Engineer: The target is the ribosomal processing cysteine protease Prp from Oscillospiraceae.

Target sequence: MIQCRFLVDSENACCVGIEFSGHAGGEKGTDIVCAAVSSAVYLTANAVTDVLFVKADITAEDGYLRLQIPVADEPKCRPFFRALEVHIQNLREEYPKSINMSNKEV

Starting nanobody, numbered sequentially: EVQLVESGGGLVQTGDSLRLSCAASGSTFGLFLMAWFRQAPGKQRELVARVLNNGDTKYADFAKVRFTISRDTAKQTVYLQMSSLRPEDTAVYYCAVLTLTTMYWGQGTQVTVSS

Folding the sequences together gives this model.
Amino acid sequence: MIQCRFLVDSENACCVGIEFSGHAGGEKGTDIVCAAVSSAVYLTANAVTDVLFVKADITAEDGYLRLQIPVADEPKCRPFFRALEVHIQNLREEYPKSINMSNKEV
Amino acid sequence: EVQLVESGGGLVQTGDSLRLSCAASGSTFGLFLMAWFRQAPGKQRELVARVLNNGDTKYADFAKVRFTISRDTAKQTVYLQMSSLRPEDTAVYYCAVLTLTTMYWGQGTQVTVSS
Repeated sequence: MIQCRFLVDSENACCVGIEFSGHAGGEKGTDIVCAAVSSAVYLTANAVTDVLFVKADITAEDGYLRLQIPVADEPKCRPFFRALEVHIQNLREEYPKSINMSNKEV
Repeated sequence: EVQLVESGGGLVQTGDSLRLSCAASGSTFGLFLMAWFRQAPGKQRELVARVLNNGDTKYADFAKVRFTISRDTAKQTVYLQMSSLRPEDTAVYYCAVLTLTTMYWGQGTQVTVSS
């Protein structure tokens, strides 16, 4: 199961990040879906860091990525987080048993 | 899109109670967070309380004792029970909800507490 989490600052009621975790499991077809989700997540992270020049906290490991931005930078990152949400939602409609989307409070 | 319908505001006396209500409709599947904020004249908008989809609540310090937030998941409705109201609670109260990445705001309901 691929987990795509949007990180929430509840005091400011806004999305301040993303967290991706994918299992290389024995499930049929999960490699392709994991690659598609991972590619979209990295596109979003690169947009935040290398296009918007936001100083984000990033942790990346095999099968895992977490990116968190300062709350002050949320307005300019918001379109990219929204674009990621739309994209992953469309993928989840095709692969509903492979992708989970949720929030995580930080 | 999410639509928010707020109700319950008004003019009350010091010491009175008031219950605010906000119903969310439209694309409400998977609402994570429902919240109340307030903005007094000349002040910044501030969190009053929020409740997560798992029932967890958080309150601003001024609200911890006198206010209670709750949500009805079946109706996608959030409530704010306000007790022992004081003139300093006078503000426009805003309902807010978060779906994954997007925050939606209500239009606000005025609460006025007279001495």

Analyst: All structures and binding outcomes here are a model's predictions, not laboratory measurements.

Engineer: What happens with nanobody mutations R50A and T102L?

Analyst: R50, in CDR2, touches target S10 and forms a salt bridge with target E105; T102, in CDR3, grazes target R82 and E85. Predicted affinity decreases, and the pose is uncertain. The missing salt bridge may matter, but neither mutation is isolated.

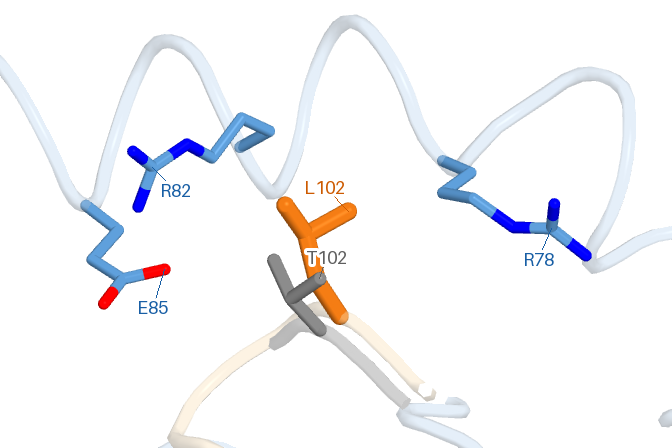
T102L near target R78, R82 and E85, with the old side chain gray, the new one orange and target residues blue. Dashes in these pictures mark polar contacts in a single prediction; the description keeps to bonds found in a majority of the models.

Engineer: What about F29L with F32L, in CDR1?

Analyst: F29 skims target R92, while F32 rests against target V8 and N103. Computed binding goes down sharply, with no reliable pose. Losing either aromatic ring could be responsible.

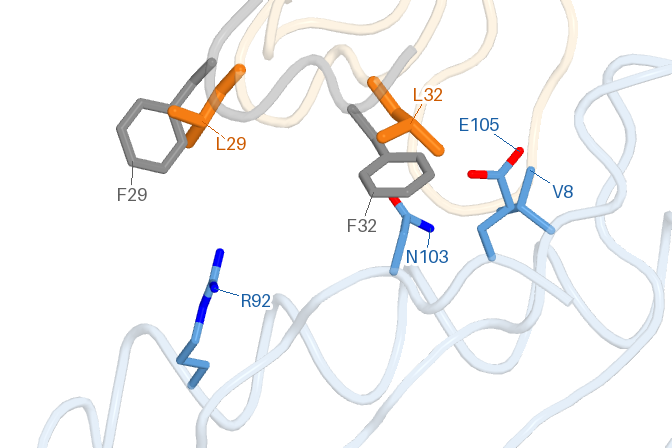
F29L and F32L with target V8, R92, N103 and E105.

Engineer: And F32I with L33V?

Analyst: F32 has those same partners, and L33 touches target S10. The design scores far below the template, still the starting nanobody, and cannot be placed reliably. These smaller, beta-branched residues may cover the target's surface poorly.

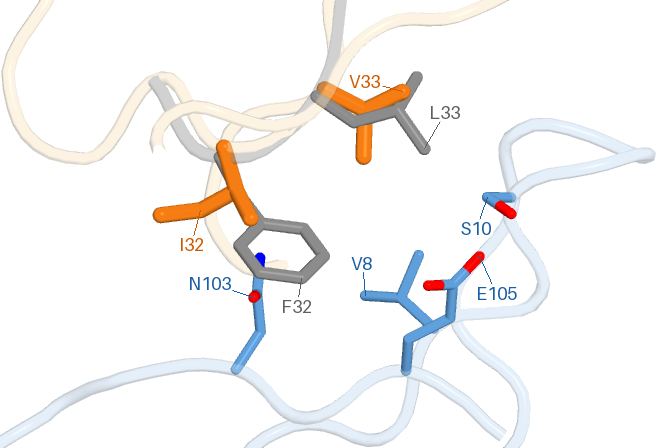
F32I and L33V with target V8, S10, N103 and E105.

Engineer: How does R50G fare?

Analyst: It removes the arginine that meets target S10 and E105. The modelled interaction gets weaker, and the pose is doubtful. Glycine cannot pair with glutamate, which suggests the salt bridge is useful.

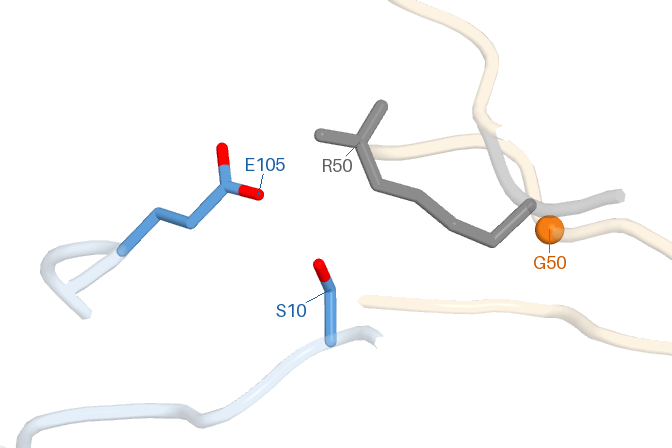
R50G beside target S10 and E105.

Engineer: What does T101D do in CDR3?

Analyst: T101 sits against target F6, C15 and F81 and hydrogen-bonds to target E85. Predicted affinity decreases steeply, without a trustworthy pose. A carboxylate probably suits neither the hydrophobic neighbours nor the nearby acid.

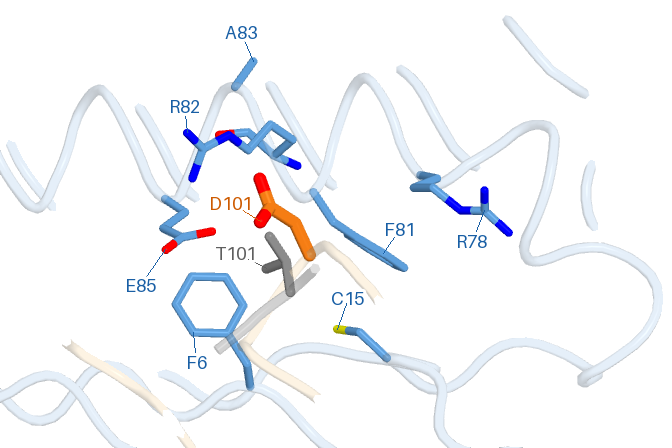
T101D, laid onto the template's pose, among target F6, C15, F81 and E85.

Engineer: And the neutral T101N?

Analyst: It replaces the same threonine between the target's hydrophobic patch and E85. The design is inferior by the score, its placement unclear. Charge is apparently not the whole problem; the amide may be too large or polar.

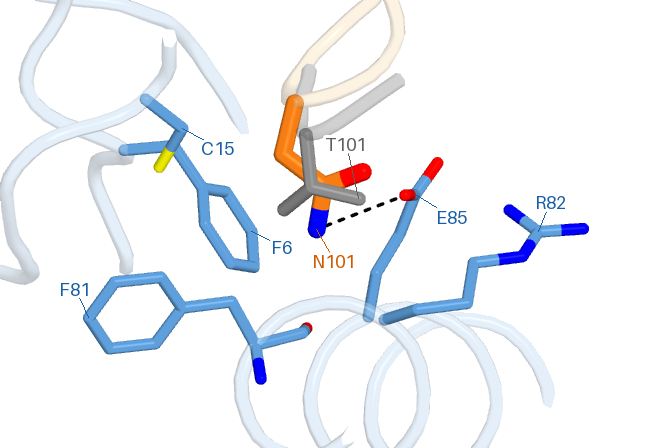
T101N among target F6, C15, F81 and E85.

Engineer: What about T101I?

Analyst: This trades the hydroxyl that bonds to target E85 for more hydrocarbon. Computed binding goes down a long way, and no dependable pose emerges. Since a hydrophobic replacement also loses, space may be the constraint.

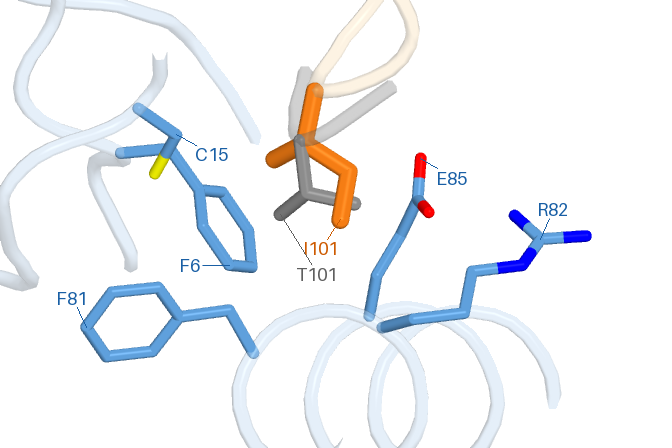
T101I among target F6, C15, F81 and E85.

Engineer: How about L100Y, next door?

Analyst: L100 contacts target F6, E85, M101 and S102, with a backbone hydrogen bond to target N103. Predicted affinity increases greatly, and this becomes the template. Tyrosine keeps those contacts, while nanobody F32 reaches target E105 and nanobody T101 adds a backbone hydrogen bond to target E85. The ring plausibly fills the site more fully and settles its neighbours.

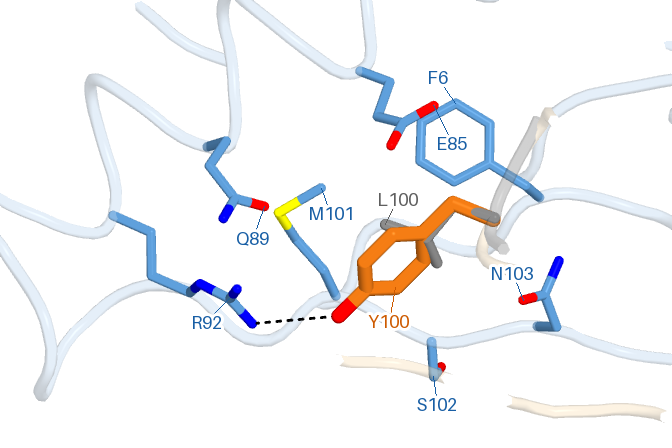
L100Y with target F6, E85, M101, S102 and N103.

Engineer: What does T101A do on this template?

Analyst: T101 touches target F6, C15 and F81 and bonds to target E85 through side chain and backbone. The design scores below the template. Alanine keeps the packing and backbone bond but lacks the hydroxyl. That may cost something in this version of the loop, although nanobody T99 and Y100 gain bonds to target E85, so the contacts are inconclusive.

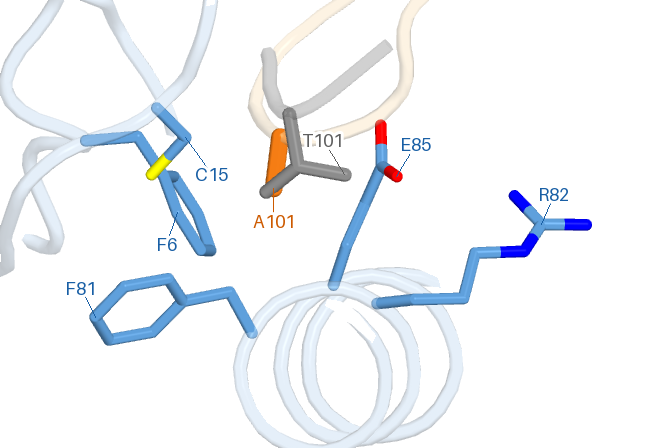
T101A among target F6, C15, F81 and E85.

Engineer: And Y100E?

Analyst: Y100 lies against target F6, E85, M101 and S102. The modelled interaction gets much weaker. Glutamate loses target M101 and S102 and brings its charge close to target E85, while the contacts that F32 and T101 gained with tyrosine disappear. Repulsion and reduced packing probably both contribute.

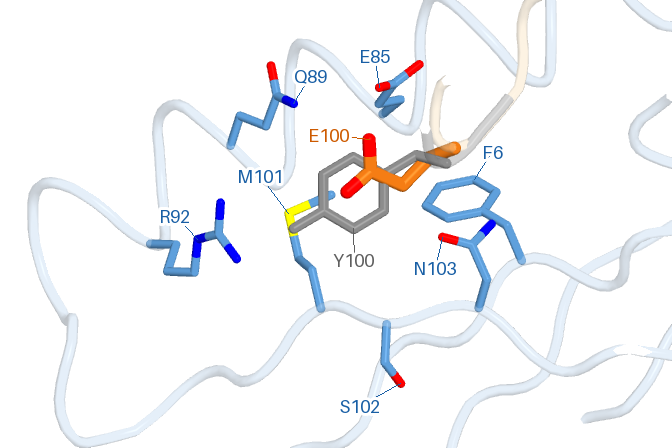
Y100E with target F6, E85, M101 and S102.

Engineer: What about F32W with Y100T?

Analyst: F32 now spans target V8, N103, K104 and E105, and Y100 occupies the site by target F6 and M101. The design is far inferior by the score, with an uncertain pose. Tryptophan might crowd its site, or threonine underfill the other; the pair cannot tell us which.

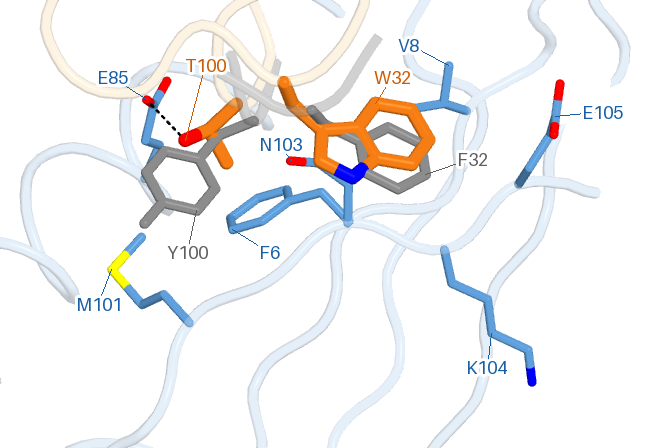
F32W and Y100T with target F6, V8, M101, N103 and E105.

Engineer: How do L98V and T102S fare in CDR3?

Analyst: L98 touches target V8 and C14, and T102 only brushes target R82 and E85. Computed binding goes up, so both enter the template. V98 meets target V8 and A13, while the serine's contact stays slight. Nanobody F37 gains target N12, and nanobody M103 gains target C14. Smaller side chains may let the loop seat more closely, though neither can be credited alone.

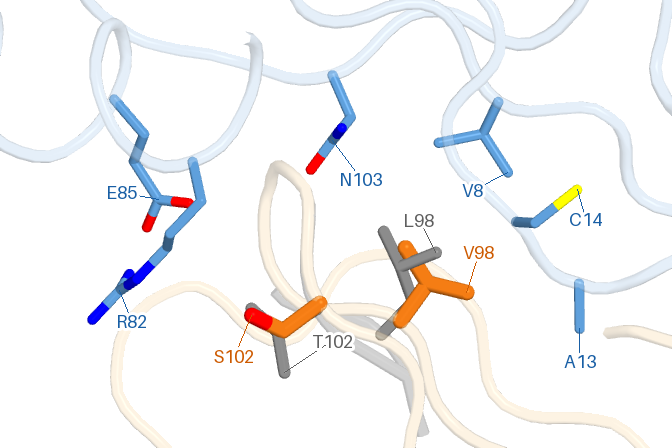
L98V and T102S with target V8, A13, C14, R82 and E85.

Engineer: And L52M with K58N, in CDR2?

Analyst: L52 leans on target E105, and K58 forms a salt bridge with target E11. Predicted affinity decreases substantially, leaving the pose unresolved. Asparagine cannot preserve the charge pair, but the more flexible methionine could also be at fault.

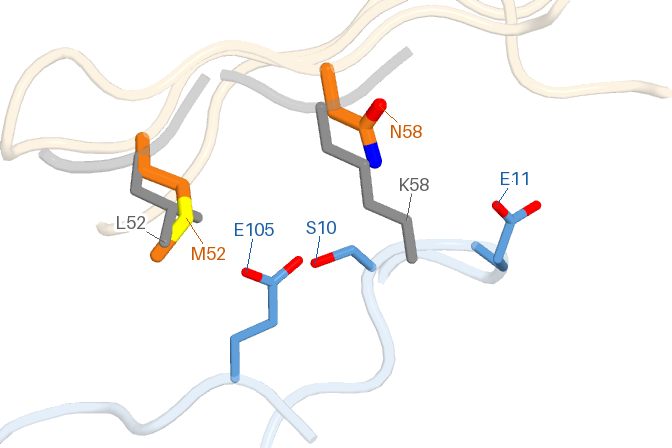
L52M and K58N with target S10, E11 and E105.

Engineer: What about L33H with T101Y?

Analyst: L33 contacts target S10, and T101 nestles by target F6, C15, F81 and E85. The design scores far below the template and has no reliable placement. Tyrosine may overfill the space, consistent with earlier enlargements there, though histidine's share is unknown.

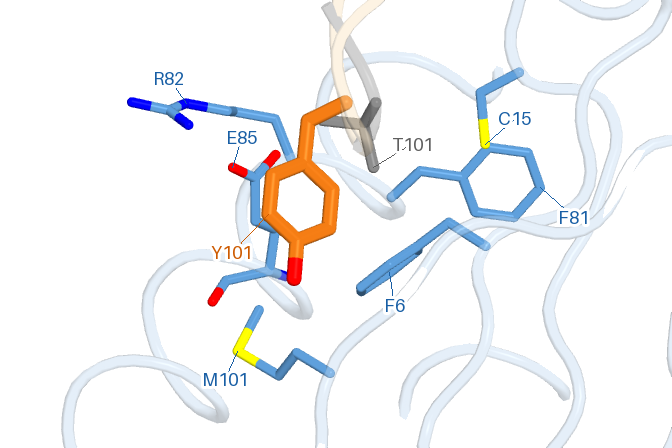
T101Y, laid onto the template's pose, among target F6, C15, F81 and E85.

Engineer: What does R50D do?

Analyst: R50 still touches target S10 and pairs with target E105. Computed binding goes down heavily. Aspartate only grazes target S10 and the salt bridge is gone; nanobody K58 gains a hydrogen bond to that serine, but nanobody W105 loses target A13. An acid likely suits this acidic region poorly.

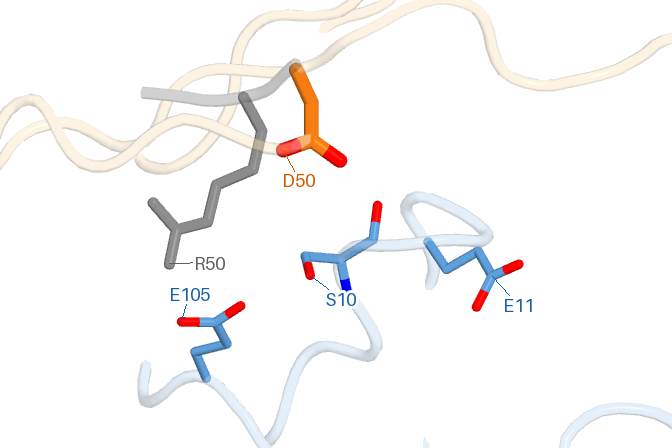
R50D near target S10, E11 and E105.

Engineer: How about F32L by itself?

Analyst: The ring covers target V8 and N103 through E105. The modelled interaction gets far weaker. Leucine retains only target V8 and N103, while nanobody F37 loses target N12 and L52 loses target E105. The broad ring appears to support contacts beyond its own.

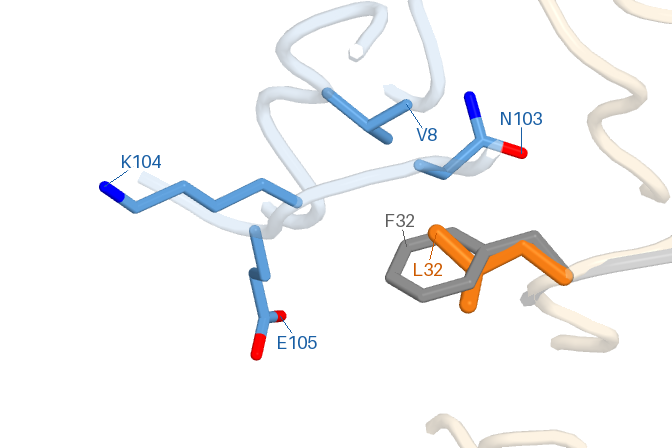
F32L with target V8, N103, K104 and E105.

Engineer: And F29E?

Analyst: F29 makes only glancing contact with target R92. Predicted affinity is essentially unchanged, and the template stays. Glutamate finds no lasting partner, suggesting this position contributes little.

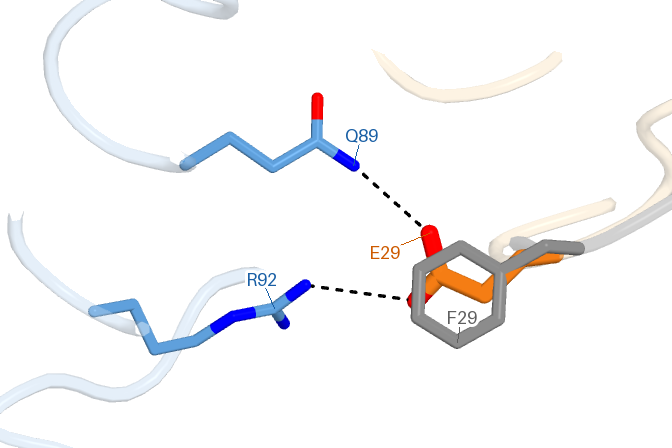
F29E near target Q89 and R92.

Engineer: What about T101A with V98 and S102 in the nanobody?

Analyst: T101 still touches target F6, C15 and F81 and hydrogen-bonds to target E85. The design is superior by the score and becomes the template. Alanine keeps the hydrophobic contacts and backbone bond and adds target R82. Nanobody S102 now rests against and hydrogen-bonds to that arginine, and Y100 bonds to target R92. The same mutation lost earlier, so its value depends on V98, S102 or both, perhaps because the trimmed loop can approach the target's helix more closely.

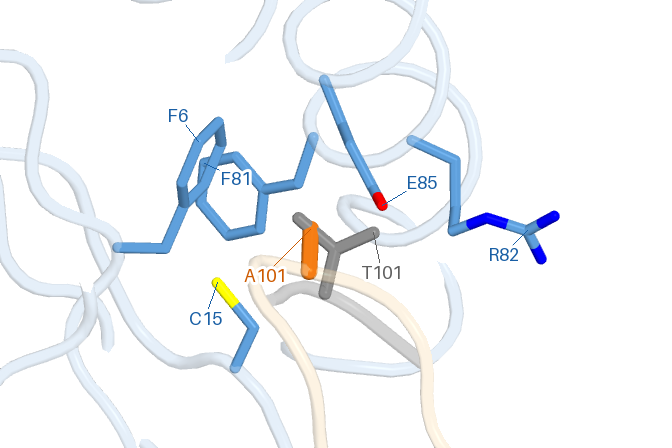
T101A among target F6, C15, F81, R82 and E85.

Engineer: And F29E on this template?

Analyst: Here F29 has no persistent target contact. Computed binding stays about level, so the mutation is not kept. Glutamate forms a salt bridge with target R92, but the cost of shedding water may offset it.

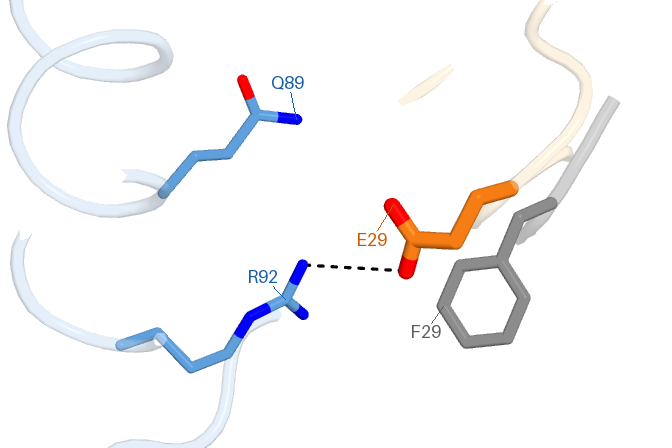
F29E beside target Q89 and R92.

Engineer: Which design is best overall?

Analyst: The one carrying L98V, L100Y, T101A and T102S. It scores far above the start, with a confidently predicted interface.

Final nanobody: EVQLVESGGGLVQTGDSLRLSCAASGSTFGLFLMAWFRQAPGKQRELVARVLNNGDTKYADFAKVRFTISRDTAKQTVYLQMSSLRPEDTAVYYCAVVTYASMYWGQGTQVTVSS

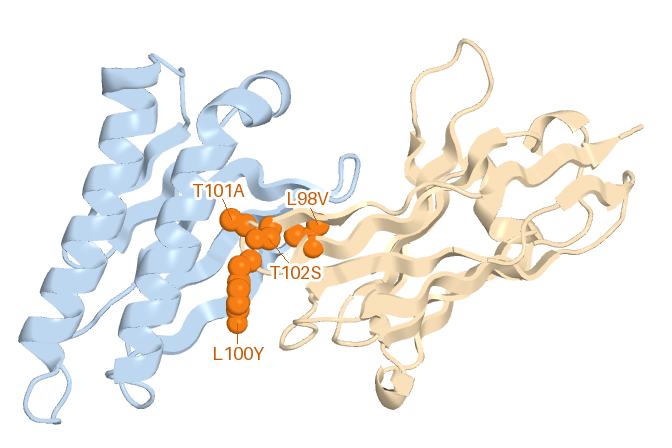
The whole final complex, with the target pale blue, the nanobody pale orange and mutated side chains as orange spheres.

Engineer: What does this target want from a binder?

Analyst: The predictions favor aromatic anchors beside a compact CDR3. Nanobody Y100 lies against target F6, E85, M101 and S102, and nanobody F32 covers target V8 and N103 through E105. Position 101 needs a small side chain against target F6, C15 and F81: alanine when accompanied by V98 and S102, threonine in the earlier loop. Nanobody S102 supplies hydrogen bonds to target R82 and E85.

They also favor positive charges facing the target's acids: R50 opposite target E105 and, less certainly, K58 opposite target E11. Avoid acids at nanobody positions 50, 100 and 101, bulk at 101, and shrinking the ring at 32. A peripheral salt bridge from position 29 brings no evident predicted gain.